The target was an HTH arsR-type domain-containing protein from a Patescibacteria bacterium: MTIKYLEKIFKSLATRKRLEIIKLLTTQGGMSVSDIANRIKLSLKSTSKHLIVLRQAGFLDREQKQYDALYSLAADLSSHERYLLKLVSD

The starting binder was a nanobody, numbered here sequentially along its chain: EVQLQASGGGLVQPGGSLRLSCAASGISLNYYPLSWYRQAPGKQREVVATITGFFNTTYQDSVEGRFTISRDMAKNTVYLQMNSLKPEDTAVYFCNAKQSGYGRENYWGQGTQVTVSS

Backbone model:
């Protein structure tokens, strides 16, 4: 792992709401944007912004559904990323 | 078309082991809570094991310590490792992928028979 990669990872997780999203997805599995927004008590727009940041950092995968999108933890996370997410969810 | 295909059942002696597999097509299991259910003749279908997220597993009391649910996202497959099998475990086993969010998806595989008998 490079320092540049670590910086990207830690910056993406350095917000309370994004840590809440990670914890939800680690324990609940995939969730719609609407359900995530309701659980973390943010607007759909604010929730989507956080999800985009986490997805761009490589933590999340996204699938479009008819009226909403599903987000889940990325299927191709490295062992180090999975360990980090476990620390967040504990 | 979404399909869940369960396999790996069979006849085994008490104390034996079986590994059930459930391969999915038409959906990525990464987005769904995953469960194994079983149904013995004349009984209601019951949940045996559930995996959500990466780390959250739950088990029916009667199988905890003997059964392990797991998944392989690269193969889009969920497994049930069944050890120390007992006659009471005899049932048809079903895999399930269920999303309770908007759209409320609920997918079932065909059952696979597990028979534990001497």
């Amino acid at each position: 792992m490079t320092i540049k990669y670590l910086e990207k990872i830690f910056k993406s997780l350095a917000t309370r709401k994004r840590l809440e999203i990670i914890k939800l997805l680690t324990t609940q599995g995939g969730m719609s944007v609407s359900d995530i927004a309701n659980r973390i008590k943010l607007s759909l727009k604010s929730t989507s912004k956080h999800l985009i940041v986490l997805r761009q950092a490589g933590f999340l995968d996204r699938e479009q559904k008819q009226y909403d999108a599903l987000y889940s933890l990325a299927a191709d996370l490295s062992s180090h990323e999975r360990y980090l997410l476990k620390l967040v969810s504990d | 078309e979404v399909q869940l295909q369960a396999s790996g059942g069979g006849l085994v002696q008490p104390g034996g082991s079986l590994r059930l597999s459930c391969a999915a097509s038409g959906i990525s299991l990464n987005y769904y809570p995953l469960s194994w259910y079983r149904q013995a003749p004349g009984k209601q279908r019951e949940v045996v094991a559930t995996i959500t997220g990466f780390f959250n597993t739950t088990y029916q009391d009667s199988v905890e310590g003997r059964f392990t649910i797991s998944r392989d996202m690269a193969k889009n497959t969920v497994y049930l490792q069944m050890n120390s099998l007992k006659p009471e475990d005899t049932a048809v086993y079903f895999c399930n992928a269920k999303q309770s969010g908007y759209g409320r998806e609920n997918y079932w595989g065909q059952g696979t028979q597990v028979t534990v008998s001497s």

Every structure and effect described here was predicted, and none rests on a binding measurement.

## Design 1: Y32T+G53S+F55Y

Binder Y32, in CDR1, hydrogen-bonded to target K65. In CDR2, G53 lay loosely along target L25 to G29, and F55 rested against target T26 and K86. What Y32T+G53S+F55Y produced was much weaker predicted binding. No reliable pose emerged, so the cause was unclear and the starting binder remained the reference.

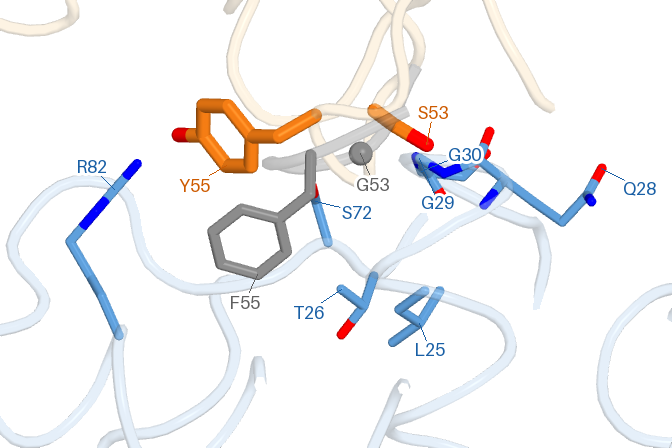
F55Y and G53S laid onto the earlier pose near target T26, Q28 and R82, with old side chains gray, new ones orange and target residues blue. Dashes in these pictures mark polar contacts in a single prediction; the discussion ignores those that don't recur across predictions.

## Design 2: F54Y+F55D+Y102K

Binder F54 lay against target L73, L77 and R82, its backbone bonded to that of T26. Binder F55 met target T26 and K86, and Y102, in CDR3, met target Y67. With these swaps, the binder was predicted to bind far more loosely. It could not be placed confidently, though added polarity at nonpolar contacts may have hurt.

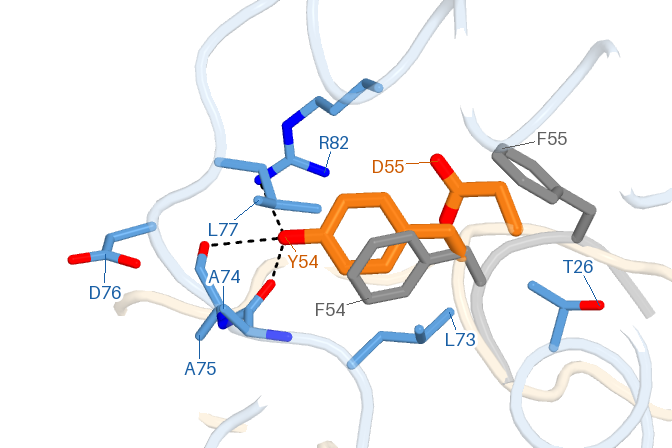
F54Y and F55D near target T26, L73, L77 and R82.

## Design 3: F54D+N56S+E105Y

Besides replacing the F54 ring, this design changed binder N56, hydrogen-bonded to the backbone of target T27, and binder E105, salt-bridged to target K65. After F54D+N56S+E105Y, the binder was expected to bind much more weakly. Its pose was too uncertain to single out a swap.

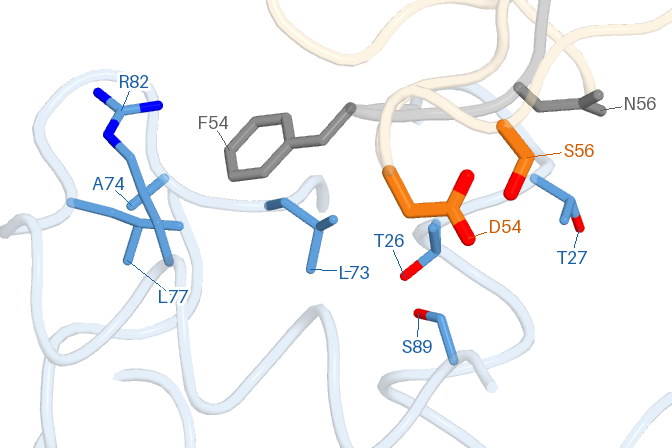
F54D and N56S near target T27, L73, L77 and R82.

## Design 4: F55I

Binder F55, against target T26 and K86, became a smaller, branched hydrophobic residue. The modelled complex bearing F55I was looser than the reference. No dependable contacts were available to explain why.

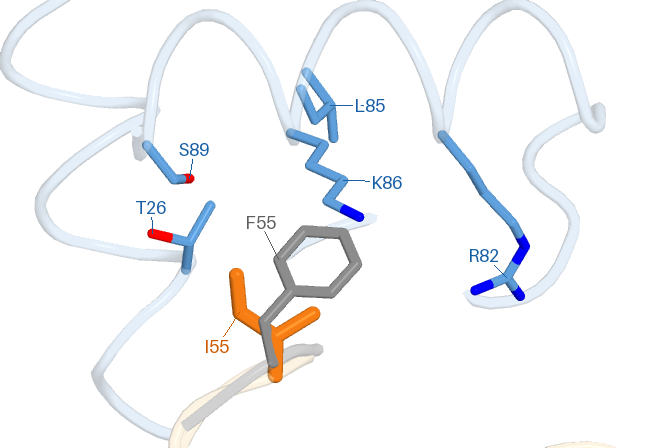
F55I near target T26, L85 and K86.

## Design 5: T52V+F55I+Q99L

F55I returned with two further swaps. Binder T52 hydrogen-bonded to the backbone of target T27 and touched Q28, while binder Q99 bonded to the backbone of target G30 and touched L70. Once all three were made, the binder was predicted to grip far more tightly, and it became the reference.

V52 lay against target T27 and Q28, I55 against T26 and K86, and L99 against G30 and L70. Binder F54 lost its backbone bond to target T26, but hydrogen bonds appeared from binder N30 to target D61 and from binder Y31 to the backbone of target G30 and E63. Since F55I alone had hurt, the gain probably depended on V52, L99 or both. Burying a polar group costs it its bonds to water, so nonpolar side chains may have suited these spots better.

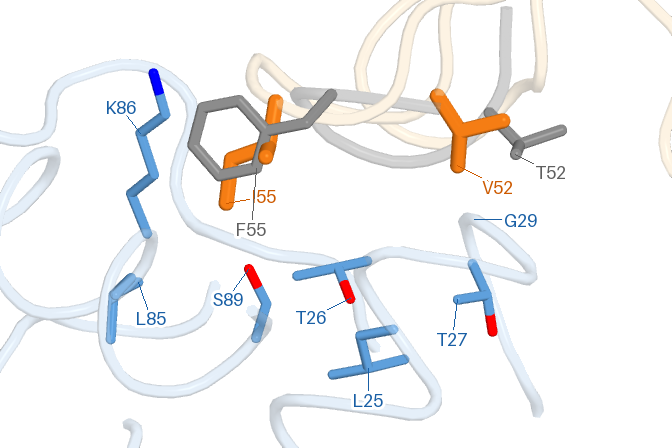
F55I and T52V near target T26, T27 and K86.

## Design 6: S28N+Y31R+I55L

Binder S28 only grazed target E63, and I55 met target T26 and K86. Binder Y31 spread across target D61 to E63 and L70 to S72. S28N+Y31R+I55L was expected to lower affinity sharply. No trustworthy pose resulted, but flexible, charged arginine may have been a poor substitute for a flat ring, even beside acidic residues.

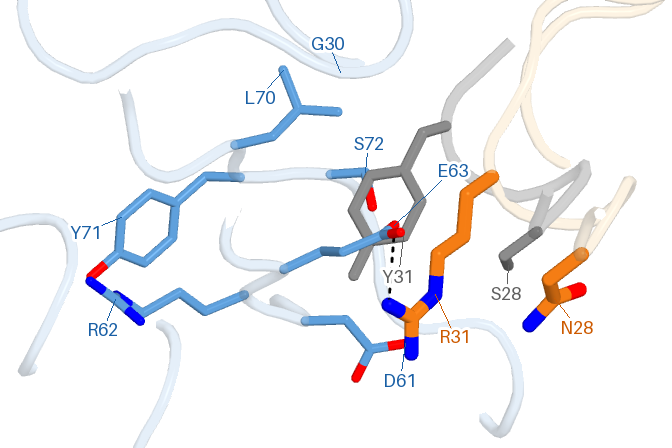
Y31R and S28N near target D61, E63 and L70.

## Design 7: N30D+Y31M+F54L

Binder N30 hydrogen-bonded to target D61, S72 and L73. Binder Y31 covered the neighboring strands, and F54 met target L73, L77, R82 and L85. These swaps produced far weaker predicted binding. The pose was unresolved, although an aspartate at position 30 could have been repelled by target D61.

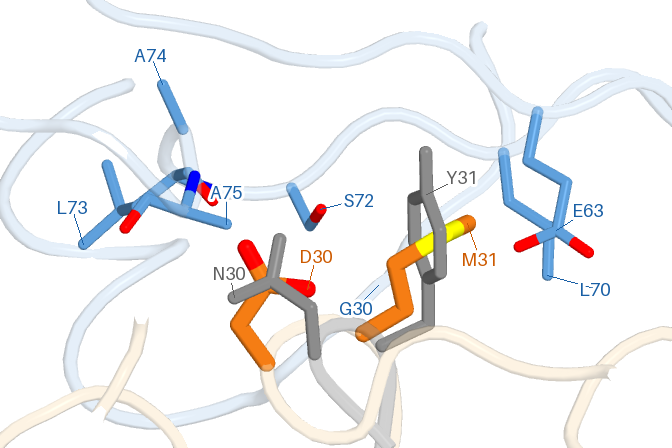
Y31M and N30D near target E63, L70, S72 and L73.

## Design 8: N30Q+F54V+L99T

This design lengthened binder N30, beside target D61 and S72, and shrank F54, beside target L73 and L77. It also made binder L99, against target G30 and L70, polar. The variant was predicted to bind much more loosely.

Q30 kept similar hydrogen bonds, while V54 reached only target A75 and R82. T99 bonded to the backbone of target G30 but left L70. Lost nonpolar contact may have outweighed the new bond.

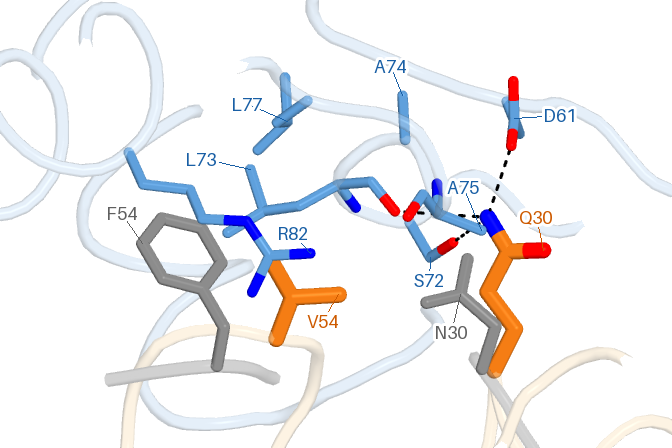
N30Q and F54V near target D61, S72, A75 and R82.

## Design 9: I55K

Binder I55 sat against target T26 and K86. After I55K, the binder was expected to bind far more weakly. No pose was convincing, but a positive charge near target K86 and R82 was a plausible cause.

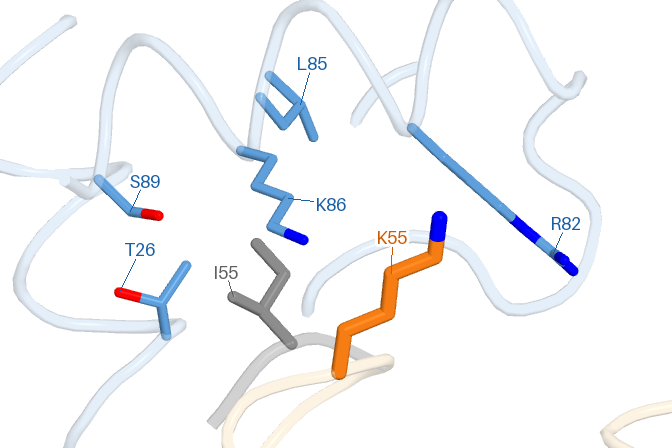
I55K laid onto the earlier pose near target T26, R82 and K86.

## Design 10: N56Y

In the reference, binder N56 only brushed target T26 and T27. The computed complex bearing N56Y was much looser. Y56 pressed against both threonines, yet binder Y31 lost its hydrogen bonds to the backbone of target R62 and E63. The bulky ring may have shifted the binder, gaining local contact at the expense of CDR1.

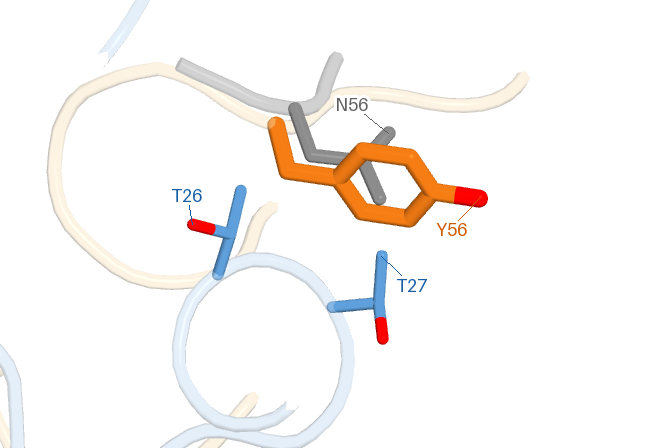
N56Y beside target T26 and T27.

## Design 11: F54E+G101Q+Y102A

Binder F54 occupied the target's leucine-rich patch around L77, and G101 skimmed target D35. Binder Y102 touched target S32 and K65, its backbone bonded to D35. Once these swaps were made, the modelled grip was far weaker.

E54 hardly reached target R82, and Q101 and A102 made only glancing contacts. Binder L99 also left target L70. Removing both rings and putting a charge near leucines may have combined to loosen the fit.

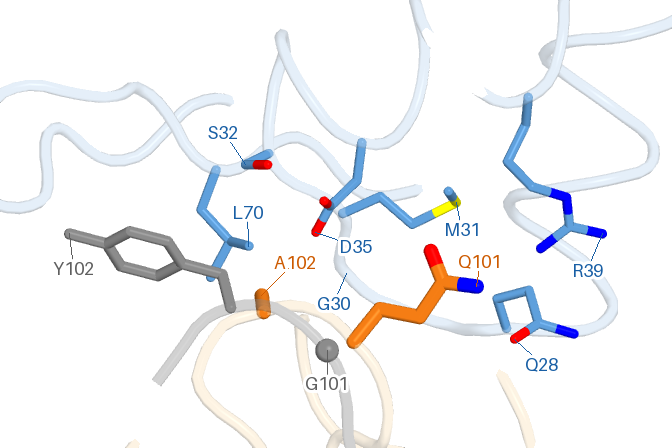
Y102A and G101Q near target S32, D35 and R39.

## Design 12: S28Y+Y31V+F54M

Binder S28 lay at the edge of target E63, Y31 covered the target's strands, and F54 met its leucine-rich patch. S28Y+Y31V+F54M was expected to lower affinity greatly.

Y28 gained contact with target E63, and M54 touched A75, L77 and R82. V31 kept only the backbone bond to target G30, and binder L99 lost target L70. Valine was probably too short to cover the strands, though its effect was not isolated.

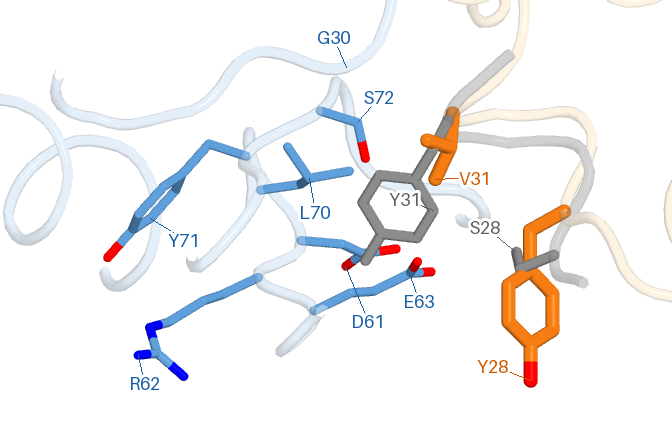
Y31V and S28Y near target G30, E63 and L70.

## Design 13: F54W

Binder F54 touched target L73, L77, R82 and L85. What F54W produced was weaker predicted binding. W54 retained L77 and R82 but lost the other leucines, and binder V52 parted from target Q28. The larger ring probably could not settle into the same space.

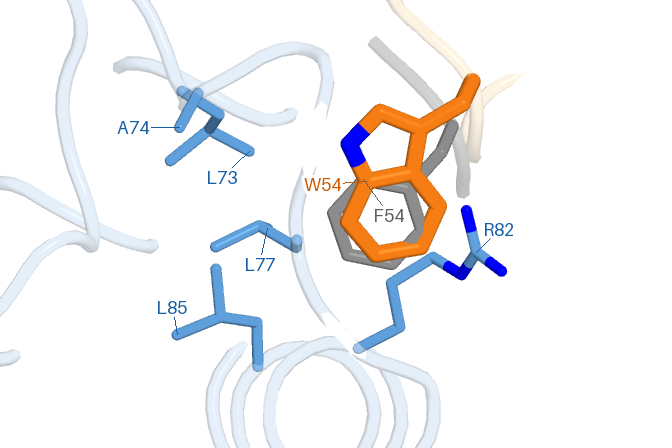
F54W near target L73, L77, R82 and L85.

## Design 14: S28A+Y31F+I55T

This design removed the hydroxyls of binder S28, near target E63, and Y31, which bonded to the backbone of target R62 and E63. It added one at I55, against target T26 and K86. The variant was predicted to bind much more loosely. Its placement was uncertain, so the tyrosine hydroxyl was only one suspect.

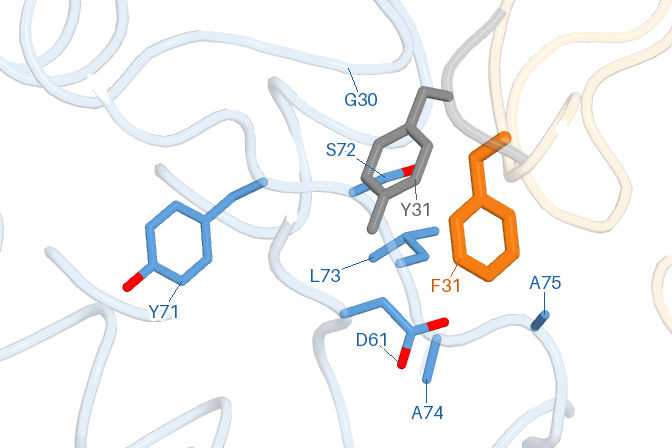
Y31F laid onto the earlier pose near target G30, D61 and S72.

## Design 15: Y31M

Binder Y31, spanning target D61 to E63 and L70 to S72, was now changed alone. After Y31M, the binder was predicted to bind more weakly.

M31 still touched target D61 to E63 and S72, and kept the backbone bond to G30. It lost L70, Y71 and the hydrogen bonds to R62 and E63. This site seemed to prefer a broad ring with a polar tip.

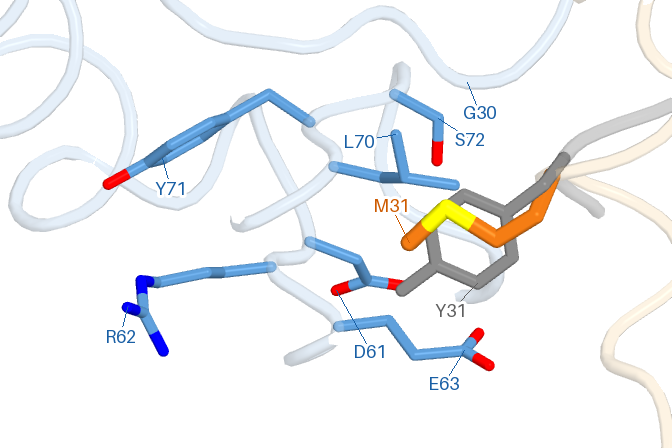
Y31M near target R62, E63, L70 and Y71.

## Design 16: I55E

Binder I55 made nonpolar contact with target T26 and K86. The predicted complex bearing I55E was far looser than the reference.

E55 formed a salt bridge with target K86, but binder F54 slipped off target L73 and L85, and binder Y31 lost its bond to target E63. An exposed salt bridge often gains little over contact with water. Together with I55K, this suggested that the position disfavored either charge.

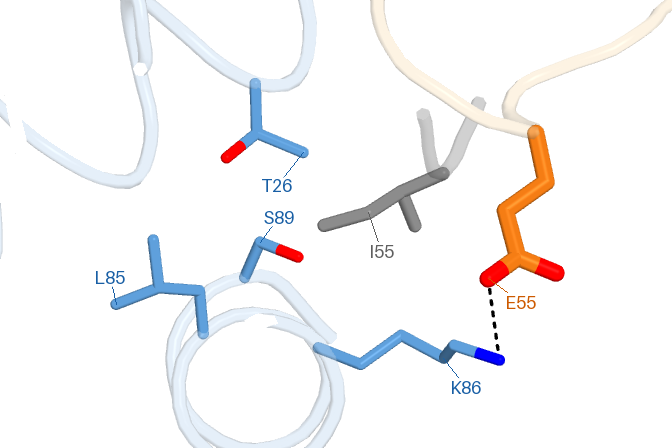
I55E near target T26 and K86.

## Design 17: F54Y+L99Q+E105L

Binder F54 lay among the target's leucines, L99 met target G30 and L70, and E105 was only lightly touching target K65. Once these swaps were made, the binder was predicted to grip much less tightly.

Y54 bonded to the backbone of target T26 and A74 but lost L85. Q99 scarcely reached target L70, L105 had no lasting contact, and binder N30 lost its bond to target D61. The result was consistent with a preference for leucine at 99, without proving it.

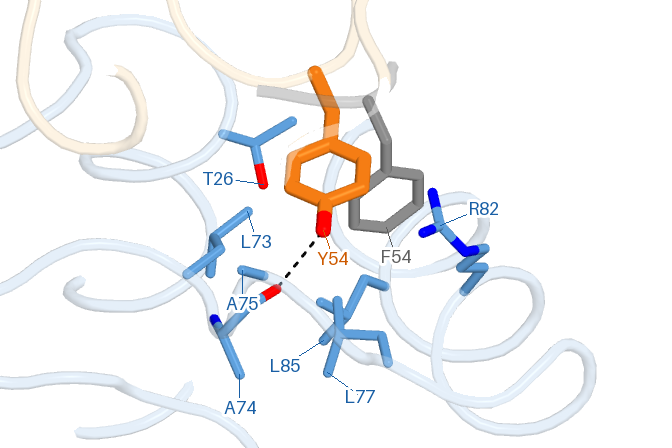
F54Y near target T26, A74, L77 and R82.

## Design 18: G53A

Binder G53 had no persistent target contact in the reference. G53A was expected to raise affinity, and this design became the reference.

The new methyl group touched target L73, and binder F54 gained contact with target K86. Alanine probably filled a small gap, and may also have steadied CDR2, since it allows fewer backbone conformations than glycine.

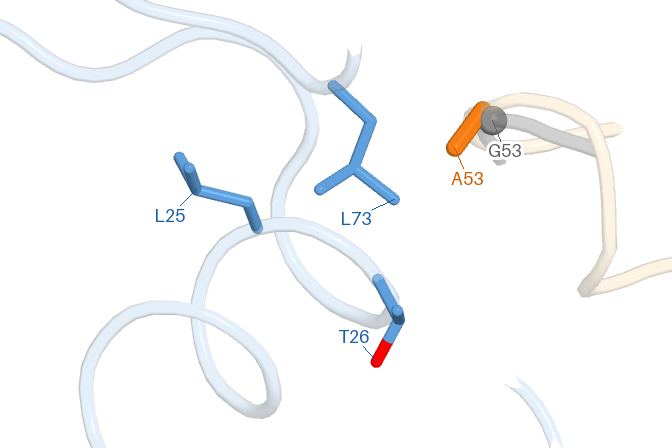
G53A near target L25, T26 and L73.

## Design 19: P33A+F54G+E105Q

Binder P33 touched target G29, F54 met target L73, L77, R82, L85 and K86, and E105 was salt-bridged to target K65. These swaps produced essentially unaltered predicted binding, and the reference stayed.

A33 and Q105 made no stable contacts, and G54 only grazed target R82. Binder I55 gained target L73 and R82, perhaps partly standing in for the ring. The contacts did not fully explain why so much could be removed without cost.

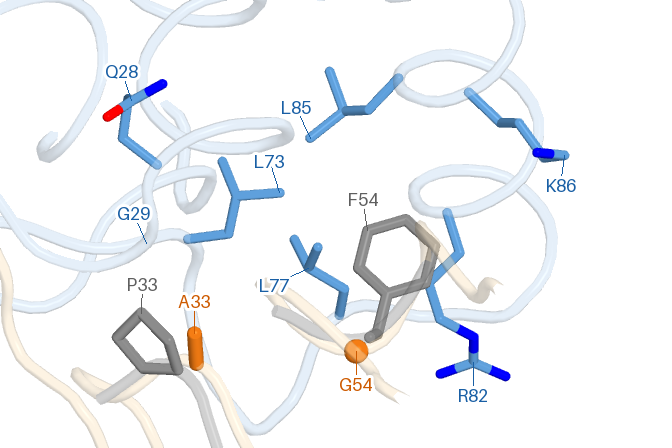
F54G and P33A near target G29, L73, L77 and R82.

## What the predictions favored

The best binder was design 18, carrying T52V+G53A+F55I+Q99L, with a confidently modelled interface and far stronger predicted binding than the start: EVQLQASGGGLVQPGGSLRLSCAASGISLNYYPLSWYRQAPGKQREVVATIVAFINTTYQDSVEGRFTISRDMAKNTVYLQMNSLKPEDTAVYFCNAKLSGYGRENYWGQGTQVTVSS

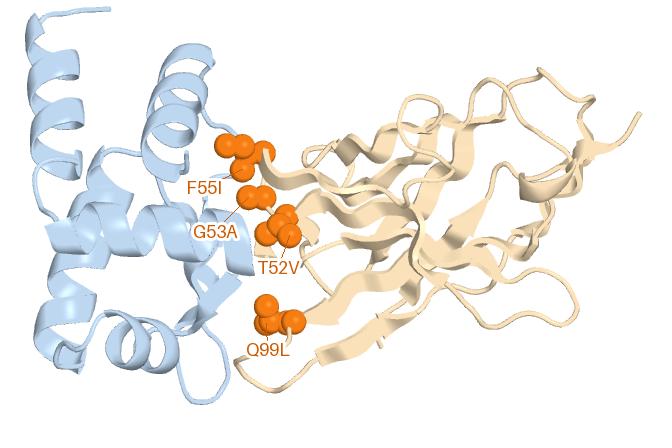
The whole final complex, with the target pale blue, the binder pale orange and side chains that differ from the start as orange spheres.

In CDR1, the predictions favored tyrosine at 31, covering the target's strands at D61 to E63 and L70 to S72 while hydrogen-bonding to their backbone. Binder N30 added bonds beside it, though it was never changed alone. In CDR3, they favored leucine at 99 against target G30 and L70, a preference seen only in combined swaps. Binder Y102 and E105 also made contacts, but the E105 salt bridge appeared dispensable.

In CDR2, they favored compact nonpolar side chains: valine at 52 against target T27 and Q28, alanine at 53 against L73, and isoleucine at 55 against T26 and K86, the last only in company with V52 and L99. Phenylalanine at 54 fitted the leucine-rich patch better than tryptophan, yet was not essential in the one background where glycine replaced it.

The predictions argued against either charge at 55, a bulky ring at 56, an oversized one at 54, and loss of the tyrosine at 31. A new salt bridge or closer local contact was no advantage when it came with a poorer fit elsewhere.